# Antibody interface edits against a PilZ domain-containing protein

The starting design is an antibody Fv modelled against a PilZ domain-containing protein from Gammaproteobacteria, with residues numbered sequentially along each chain.

Target: MKFCLALPKAERKLLTPSGTAFALTVDSNTFGYFQTGAPIQWQFTLRVTPQHYVELPDPPRVRQVKEQPDEHWLTIERVENFDGELLKQLITWSYQQAQTL

Starting design: VH: EVQLVESGGGLVQPGGSLRLSCAASGFTFSDRFIHWVRQAPGKGLEWVASIVASEDVTSYADSVKGRFTISADTSKNTAYLQMNSLRAEDTAVYYCARDPRDLRSRRDSRRNLDYWGQGTLVTVSS VL: DIQMTQSPSSLSASVGDRVTITCRASQSIYNYLAWYQQKPGKAPKLLIYSATSLESGVPSRFSGSRSGTDFTLTISSLQPEDFATYYCQQFSLTTLLYTFGQGTKVEIK

A model of the two together, with the target as the first chain:
């Protein structure tokens, strides 16, 4: 989450009163979602390239969001366990797409 | 029974073009990865390209990028490798191979090639 | 980007010997590593997937193991039909590319 908020004009929008879900936005366009349940385990959802959309899924650890298939969203089930350098690259791309909307 | 049959190999001059086919049977490949892998005479295996037809997603090794194009015709259950600007170093047996991942499945995590064709020889020589 | 260094390039062993072949990745590739056997004039055959999982129909004398970026194929008791060349293959989440090792030719004494 700290990396996301360091991006220019990035904002966090609370989606639940309990603080269990957040949207990350730039210019009111969403580039990521954080979500947790009980016990606390942060999932992170972001847009990815078509190549990442077909190659990165590794269920249940990384899965496709099928409800919006043309938008190429992936969910990382335990974001703290994901490769940090790859994650920063993915977030930067998703953020850049949200800027061009 | 899963089968992959390559065809279209032959002798071609440097700078020429050739199109390989990979006919699949025993499965529908639209939501699967199909790969091309080549092997120069007396040498090791080299991954060339892959496609997932349902998403129109392709990937290429650097050695062939810009010269080779992978494509698919899902109505014929067939993948193609269009090879342009051929060089002597492209001489190899070309295999097509199946990746066990199916995009309809939400449980497959493997990144390997479980079925291979017999290969087709491409010779690039003057 | 990701280099696979396979060793040895060849070896000679007797029937019944324990044979070990190693592939080293130049950076982390998670468990996306497979082992293949190829006999002369034939297409490769999958032996091990996901670093350690035995493919269906492959004899139990074949096994895969991992220590960090070092991956090992072991044949616990070499058989005459195991004369072949063995390849590792990786997939990188960083590059989205597939890469084979250089191969190991196993010769029966």
């Amino acid at each position: 989450m700290k990396f996301c908020l360091a991006l220019p004009k990035a904002e966090r929008k609370l989606l639940t009163p309990s603080g269990t879900a957040f949207a990350l936005t730039v210019d009111s366009n969403t580039f990521g979602y954080f979500q947790t349940g009980a016990p606390i385990q942060w999932q992170f959802t972001l847009r990815v390239t078509p190549q990442h959309y077909v190659e990165l899924p590794d269920p249940p650890r990384v899965r496709q969001v099928k409800e919006q298939p043309d938008e190429h969203w992936l969910t990382i089930e335990r974001v703290e366990n994901f490769d940090g350098e790859l994650l920063k690259q993915l977030i930067t791309w998703s953020y850049q797409q949200a800027q061009t909307l | 029974e899963v089968q992959l049959v390559e065809s279209g190999g032959g002798l071609v001059q440097p700078g020429g073009s050739l199109r390989l086919s990979c006919a699949a049977s025993g499965f529908t490949f639209s939501d699967r990865f199909i790969h091309w892998v080549r092997q120069a005479p007396g040498k090791g295996l080299e991954w060339v390209a892959s496609i997932v037809a349902s998403e129109d997603v392709t990937s290429y090794a650097d050695s062939v990028k810009g010269r080779f194009t992978i494509s698919a015709d899902t109505s014929k259950n067939t993948a193609y490798l269009q090879m342009n600007s051929l060089r002597a170093e492209d001489t190899a047996v070309y295999y097509c191979a199946r990746d066990p991942r199916d995009l309809r499945s939400r449980r497959d995590s493997r990144r390997n090639l479980d079925y291979w064709g017999q290969g087709t020889l491409v010779t690039v020589s003057s | 980007d990701i280099q696979m260094t396979q060793s040895p390039s060849s070896l000679s062993a007797s029937v019944g010997d324990r044979v070990t072949i190693t592939c080293r990745a130049s950076q982390s590739i998670y468990n996306y590593l497979a082992w293949y056997q190829q006999k002369p004039g034939k297409a490769p055959k999958l032996l091990i997937y996901s670093a350690t999982s035995l493919e269906s129909g492959v004899p139990s004398r074949f096994s895969g193991s991992r220590s960090g970026t070092d991956f090992t194929l072991t044949i616990s008791s070499l058989q005459p039909e195991d004369f072949a060349t063995y390849y590792c293959q990786q997939f990188s989440l960083t590059t989205l590319l597939y890469t084979f090792g250089q191969g190991t030719k196993v010769e029966i004494k």

The Fv sits over the target's Q51–L56 helix and the loop that follows. Target E55 forms a salt bridge with heavy-chain R101 and a hydrogen bond with light-chain Y98, while heavy-chain F33 and light-chain F91 and L96 pack against it. Heavy-chain E55 and V57 rest on target V54, and heavy-chain R111 bonds to the target backbone. Light-chain L93 meets target L56 and L86, and light-chain Y32 hydrogen-bonds to target D58 and R61.

All structures and effects described here come from computation, not from experiment. Each trial is compared with the parent sequence, the best design up to that point.

## Light-chain Y30K

Light-chain Y30K is predicted to be neutral for binding and is not kept. The CDR-L1 tyrosine only grazes target D58 and R61. Lysine forms a salt bridge with D58 but brings its positive charge close to R61, so attraction and repulsion may cancel.

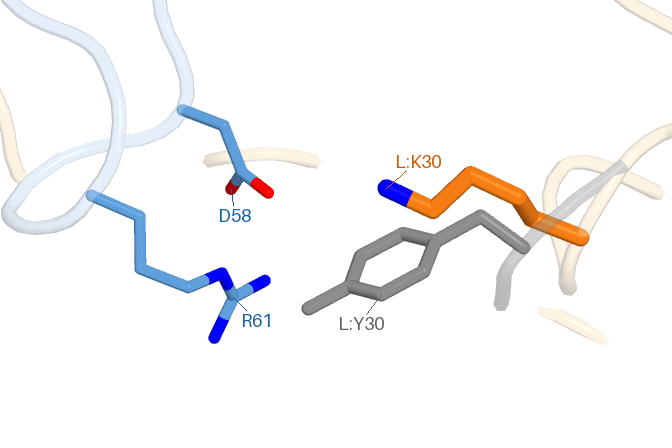
Light-chain Y30K beside target D58 and R61, with the old side chain in gray, the new one in orange and target residues in blue. Only one of the repeated predictions is pictured each time, with dashes for its possible hydrogen bonds; some don't hold up in repeat predictions, and the text doesn't count them.

## Heavy-chain R101I/D108Q

Heavy-chain R101I/D108Q is expected to make the binder hold the target far less tightly, and no reliable pose emerges. In CDR-H3, isoleucine cannot reproduce the salt bridge from R101 to target E55, whereas D108 only brushes target P59. The lost charge pair is the likelier cause, though this trial does not separate the edits.

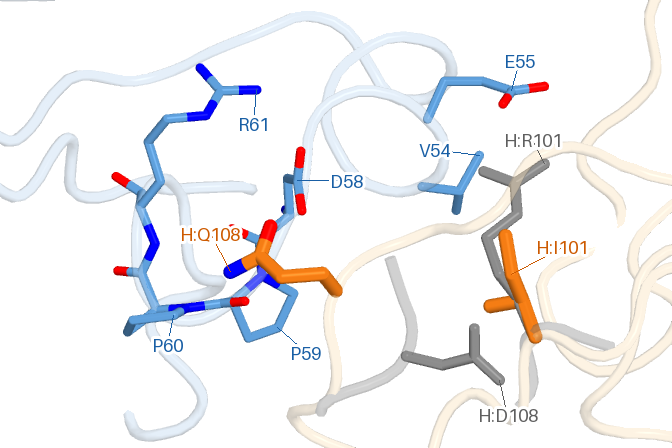
Heavy-chain R101I/D108Q laid onto the earlier design's pose, near target V54, E55, D58, P59, P60 and R61.

## Heavy-chain L103E/light-chain L96Y

In the heavy-chain L103E/light-chain L96Y variant, predicted recognition is far poorer than in the parent sequence. L103 lies at the margin, near target V54 and K66, while L96 in CDR-L3 fits against target Q51, H52 and E55. Tyrosine might crowd that helix, or glutamate might suit an already acidic site poorly, but the variant has no dependable pose to show which.

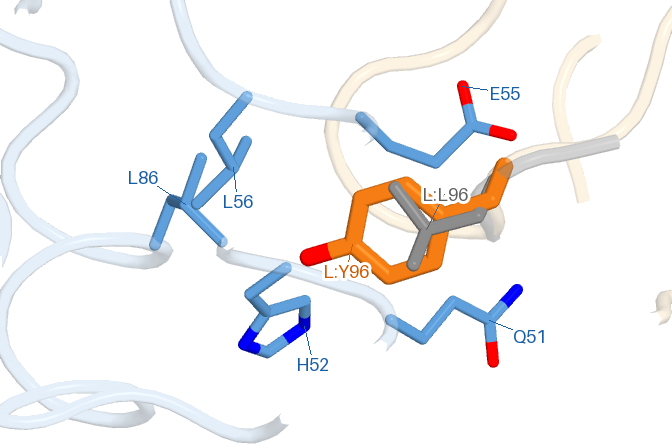
Light-chain L96Y with target Q51, H52, E55, L56 and L86.

## Heavy-chain R106F

The heavy-chain R106F change leaves predicted affinity about the same and is not adopted. The CDR-H3 arginine hardly reaches target P59, whereas phenylalanine packs against it. Aromatic rings pair well with proline, but this contact alone appears to add little.

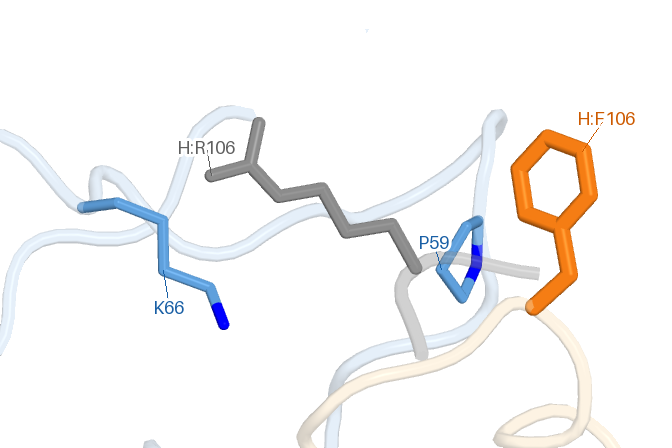
Heavy-chain R106F with target P59 and K66.

## Light-chain L93M

Light-chain L93M is predicted to favor binding and enters the parent sequence. Like leucine, methionine at this CDR-L3 position contacts target L56 and L86, and light-chain Y98 now also packs against target E55. The flexible, unbranched side chain may settle more comfortably against the two leucines.

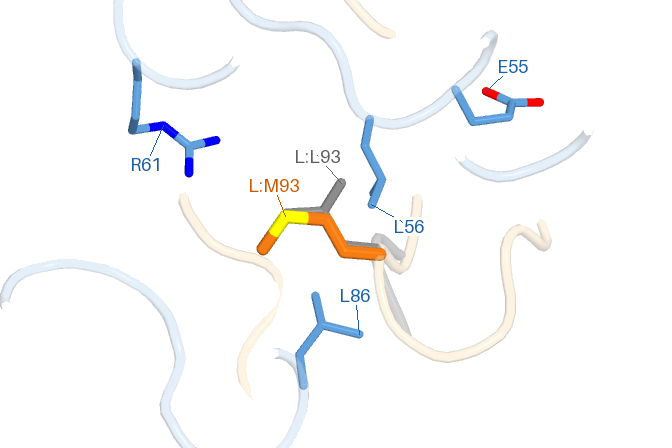
Light-chain L93M with target E55, L56, R61 and L86.

## Heavy-chain T58R/light-chain Y32R

Put simply, heavy-chain T58R/light-chain Y32R makes the modelled binder stick much less tightly, leaving its placement uncertain. T58 in CDR-H2 has only a glancing contact with target Q51. Y32 in CDR-L1, however, packs against target D58 and hydrogen-bonds to both D58 and R61. An arginine there would lack the ring and could repel R61, although T58R may also contribute.

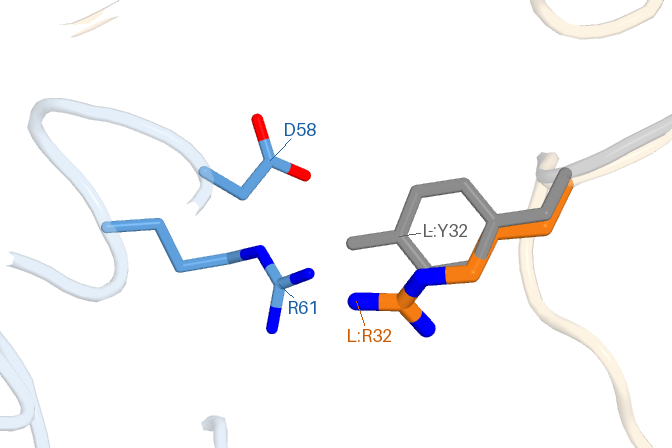
Light-chain Y32R laid onto the earlier design's pose, beside target D58 and R61.

## Heavy-chain S50D/light-chain Y32E

With heavy-chain S50D/light-chain Y32E, computed recognition falls far below that of the parent sequence, and the complex cannot be modelled with confidence. S50 in CDR-H2 lies just within reach of target E55, and Y32 rests on target D58. Each edit therefore places a carboxylate near a target carboxylate, and either repulsion could matter, as could losing the tyrosine's hydrogen bonds.

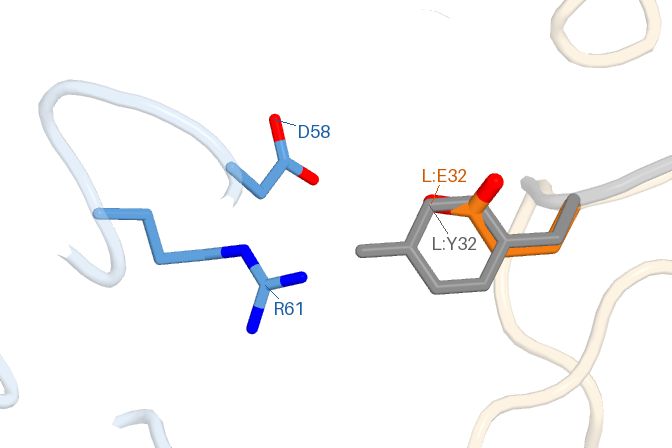
Light-chain Y32E laid onto the earlier design's pose, beside target D58 and R61.

## Heavy-chain L103H/light-chain Y30R

The heavy-chain L103H/light-chain Y30R pair decreases predicted affinity and is dropped. Histidine keeps the leucine's packing on target V54 and adds hydrogen bonding to target Q64. Y30, which in this parent hydrogen-bonds to target R61, gives way to an arginine that pairs with target D58 but sits against the like-charged R61. Light-chain M93 also loses target L86, and light-chain Y98 loses target E55. The new polar contacts apparently do not cover these costs.

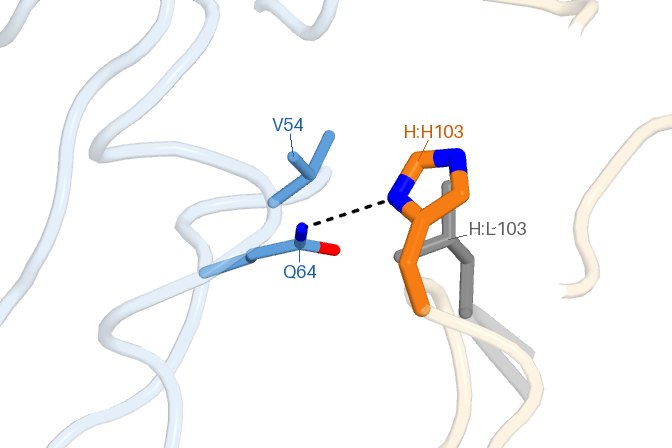
Heavy-chain L103H with target V54 and Q64.

## Light-chain M93F

Light-chain M93F is predicted to be unfavorable for binding, so methionine stays. Phenylalanine retains target L56 but loses L86, and the hydrogen bond from light-chain Y32 to target R61 disappears. Taken with the leucine result, this suggests that the patch rewards an adaptable shape more than hydrophobic bulk.

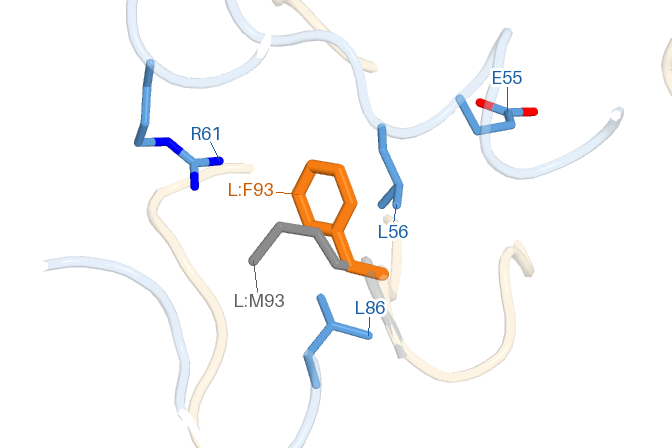
Light-chain M93F with target E55, L56, R61 and L86.

## Heavy-chain E55I/V57Y

Heavy-chain E55I/V57Y is expected to make the binder stick more tightly, and both CDR-H2 edits are carried forward. Isoleucine packs on target V54 as the glutamate did, but offers that nonpolar residue an uncharged partner. Tyrosine gives up the valine's contact with target P50, keeps Q51 and V54, and reaches target E55 with both packing and a hydrogen bond. Elsewhere, light-chain S28 gains a hydrogen bond to target D83. Either edit, or both, could explain the improvement.

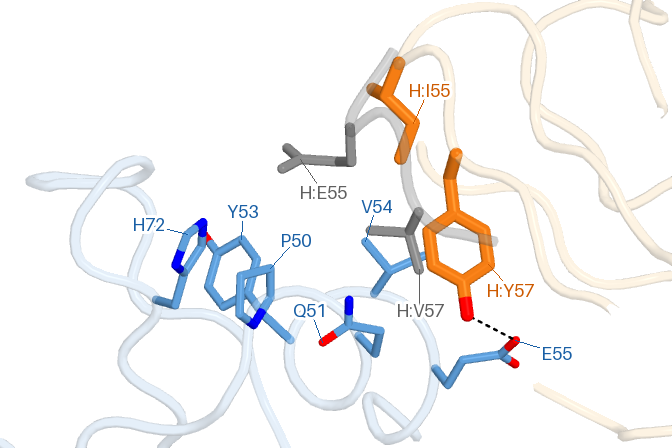
Heavy-chain E55I/V57Y with target P50, Q51, Y53, V54, E55 and H72.

## Light-chain S28A/Y32G

In the light-chain S28A/Y32G variant, predicted recognition is much poorer than in the parent sequence. Alanine cannot make the serine's hydrogen bond to target D83, and glycine abandons the tyrosine's hold on target D58 and R61. Heavy-chain F33, R101 and R111 also lose some contacts with the target helix, suggesting that CDR-L1 helps seat the whole Fv.

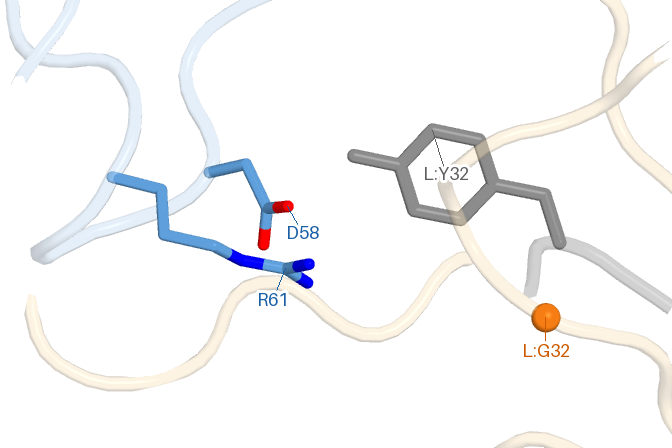
Light-chain Y32G with target D58 and R61.

## Heavy-chain R111T

Heavy-chain R111T sharply decreases predicted affinity, and no credible pose remains. This CDR-H3 arginine hydrogen-bonds to the backbone of target E55, L56 and P57, where the helix ends. Its long side chain and guanidinium group suit exposed carbonyls, which threonine is probably too short to reach.

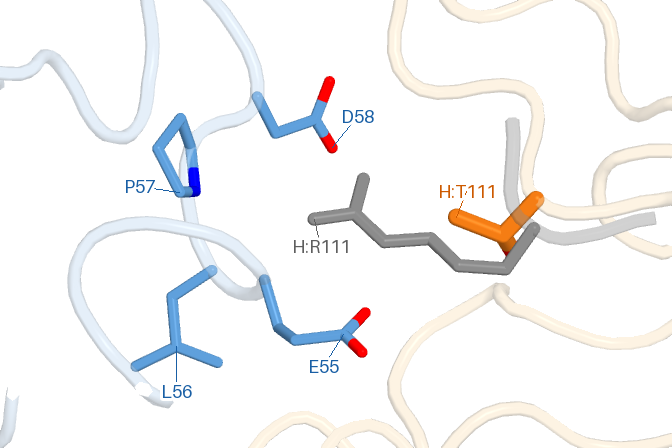
Heavy-chain R111T laid onto the earlier design's pose, with target E55, L56, P57 and D58.

## Heavy-chain R101G

Heavy-chain R101G is predicted to be strongly unfavorable for binding, again without a trustworthy pose. The arginine engages target E55 through both a salt bridge and a hydrogen bond to its backbone. Glycine removes that side chain and may also loosen CDR-H3. This single edit supports the earlier suspicion that losing R101 is enough to explain the R101I/D108Q result.

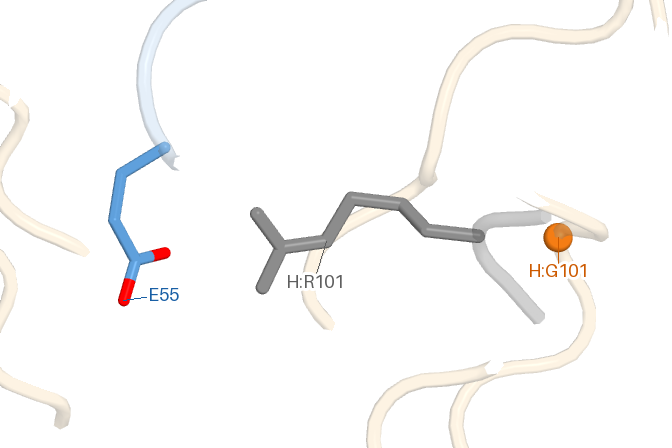
Heavy-chain R101G laid onto the earlier design's pose, beside target E55.

## Heavy-chain L103I/light-chain L96F

Heavy-chain L103I/light-chain L96F makes the modelled binder stick less tightly and is set aside. Isoleucine, like leucine, stays at the fringe near target K66. Phenylalanine meets the same target residues as L96, namely Q51, H52 and E55, but light-chain Y98 loses its hydrogen bond to target E55. The ring may disturb the local fit, although the contacts offer no clear explanation.

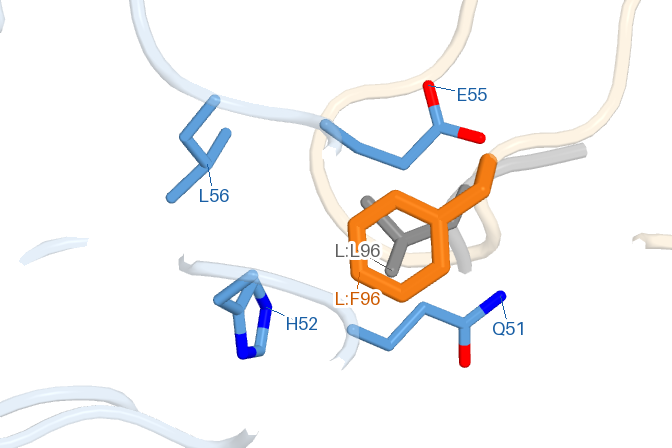
Light-chain L96F with target Q51, H52, E55 and L56.

## Heavy-chain Y57V/L103M

Computed recognition by the heavy-chain Y57V/L103M variant is poorer than that of the parent sequence. Valine regains target P50 but surrenders the tyrosine's packing and hydrogen bond at target E55. Methionine adds packing on target V54 and a backbone hydrogen bond to target K66, while heavy-chain R101 and R111 lose some bonding to the target backbone. A weaker hold on the helix plausibly outweighs the gains at the edge.

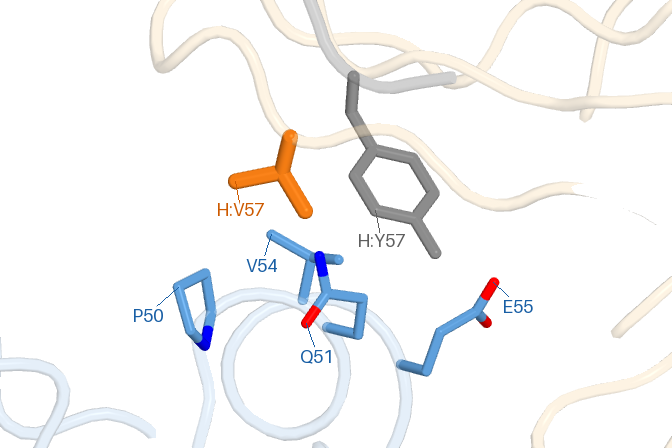
Heavy-chain Y57V with target P50, Q51, V54 and E55.

## Heavy-chain R106Y/light-chain Y98W

The heavy-chain R106Y/light-chain Y98W change increases predicted affinity, and both edits join the parent sequence. R106 has no persistent contact in this parent, whereas tyrosine packs against target P57, P59 and Q64 and hydrogen-bonds to the backbone of target V54. Tryptophan in CDR-L3 loses the Y98 hydrogen bond to target E55 and finds no lasting replacement. The contacts point toward Y106, whose hydroxyl may provide an anchor that phenylalanine lacked, but neither edit is tested alone.

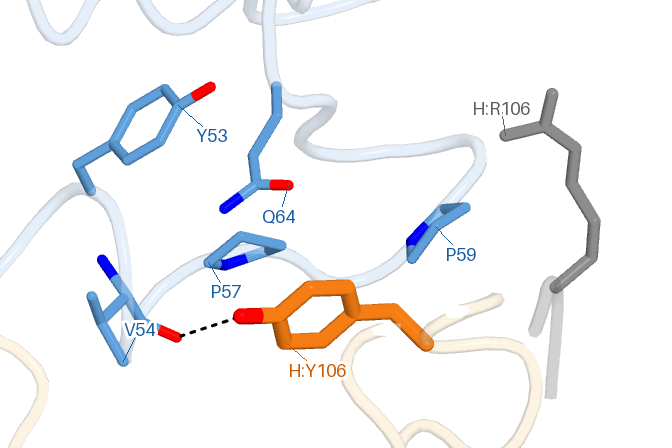
Heavy-chain R106Y, with the old binder laid onto the new pose, near target Y53, V54, P57, P59 and Q64.

## Heavy-chain Y57V/light-chain Y30R

Heavy-chain Y57V/light-chain Y30R is predicted to be highly unfavorable for binding and is rejected. Valine again lets go of target E55. Arginine keeps the tyrosine's packing on target R61 and forms a salt bridge with target D58, but puts like charges side by side. Heavy-chain R111 also loses its bond to the target L56 backbone, and light-chain M93 its backbone bond to target H52, so the cost may be spread across the site.

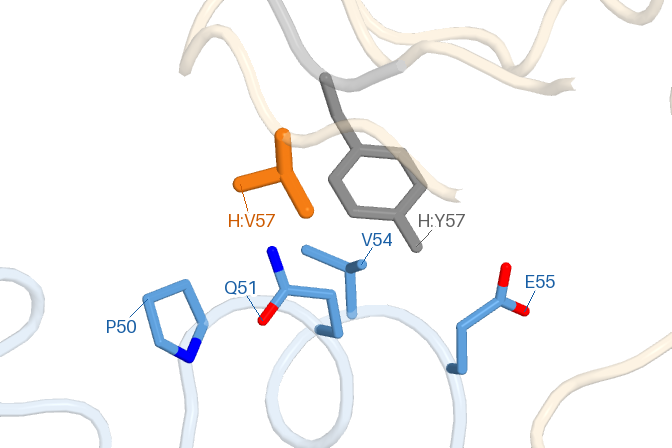
Heavy-chain Y57V with target P50, Q51, V54 and E55.

## Light-chain Y30R

On its own, light-chain Y30R is expected to loosen binding, and the tyrosine is retained. Packing against target R61 is replaced by an approach of like charges, here with no salt bridge to compensate. Heavy-chain Y106 loses target Q64, and heavy-chain R111 loses target L56. The decline is smaller than in the preceding trial on the same parent, implying that Y57V carries a cost of its own.

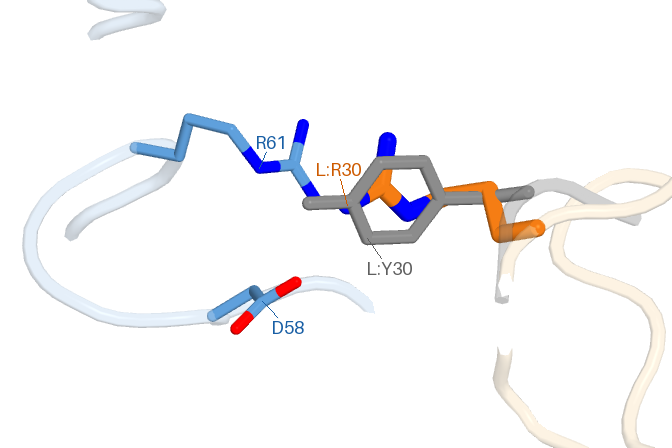
Light-chain Y30R with target D58 and R61.

## The final design and what the target favors

The best design combines heavy-chain E55I/V57Y/R106Y with light-chain L93M/Y98W. It is predicted to bind far better than the starting design, with moderate confidence in the modelled interface.

Final design: VH: EVQLVESGGGLVQPGGSLRLSCAASGFTFSDRFIHWVRQAPGKGLEWVASIVASIDYTSYADSVKGRFTISADTSKNTAYLQMNSLRAEDTAVYYCARDPRDLRSYRDSRRNLDYWGQGTLVTVSS VL: DIQMTQSPSSLSASVGDRVTITCRASQSIYNYLAWYQQKPGKAPKLLIYSATSLESGVPSRFSGSRSGTDFTLTISSLQPEDFATYYCQQFSMTTLLWTFGQGTKVEIK

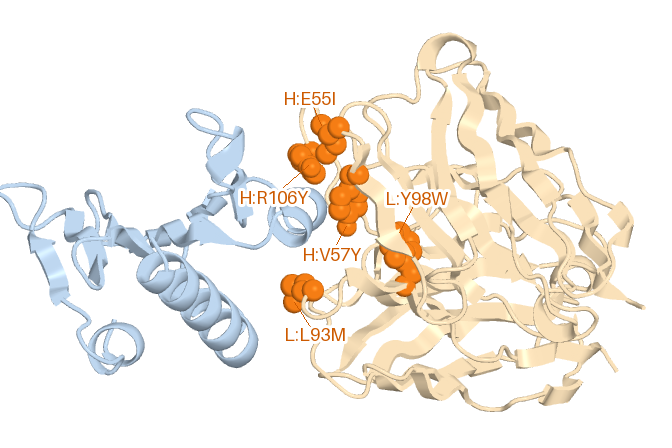
The whole final complex, with the target in pale blue, the binder in pale orange and side chains that differ from the start as orange spheres.

The predictions favor a binder organized around target E55 and the end of its helix. Arginines at heavy-chain 101 and 111 have the clearest support, one pairing with the glutamate and the other bonding to the neighboring backbone. Around them, the favored side chains are tyrosines that both pack and hydrogen-bond: heavy-chain 57 at target E55, heavy-chain 106 along the target's proline-rich loop, and light-chain 32 at target D58 and R61. Flexible methionine at light-chain 93 suits target L56 and L86. The best model also has aliphatic residues at heavy-chain 55 and light-chain 96 against the helix, although those positions, like light-chain 32, are varied only in combination.

The predictions argue against shortening either anchoring arginine, replacing light-chain Y32, or placing aromatic rings at light-chain 93 and perhaps 96. Positive charge at light-chain 30, beside target R61, is neutral at best, and acidic residues near target E55 or D58 appear risky. Added contacts at the rim, such as those from heavy-chain 103, bring no net predicted gain in variants that also loosen the hold on the helix.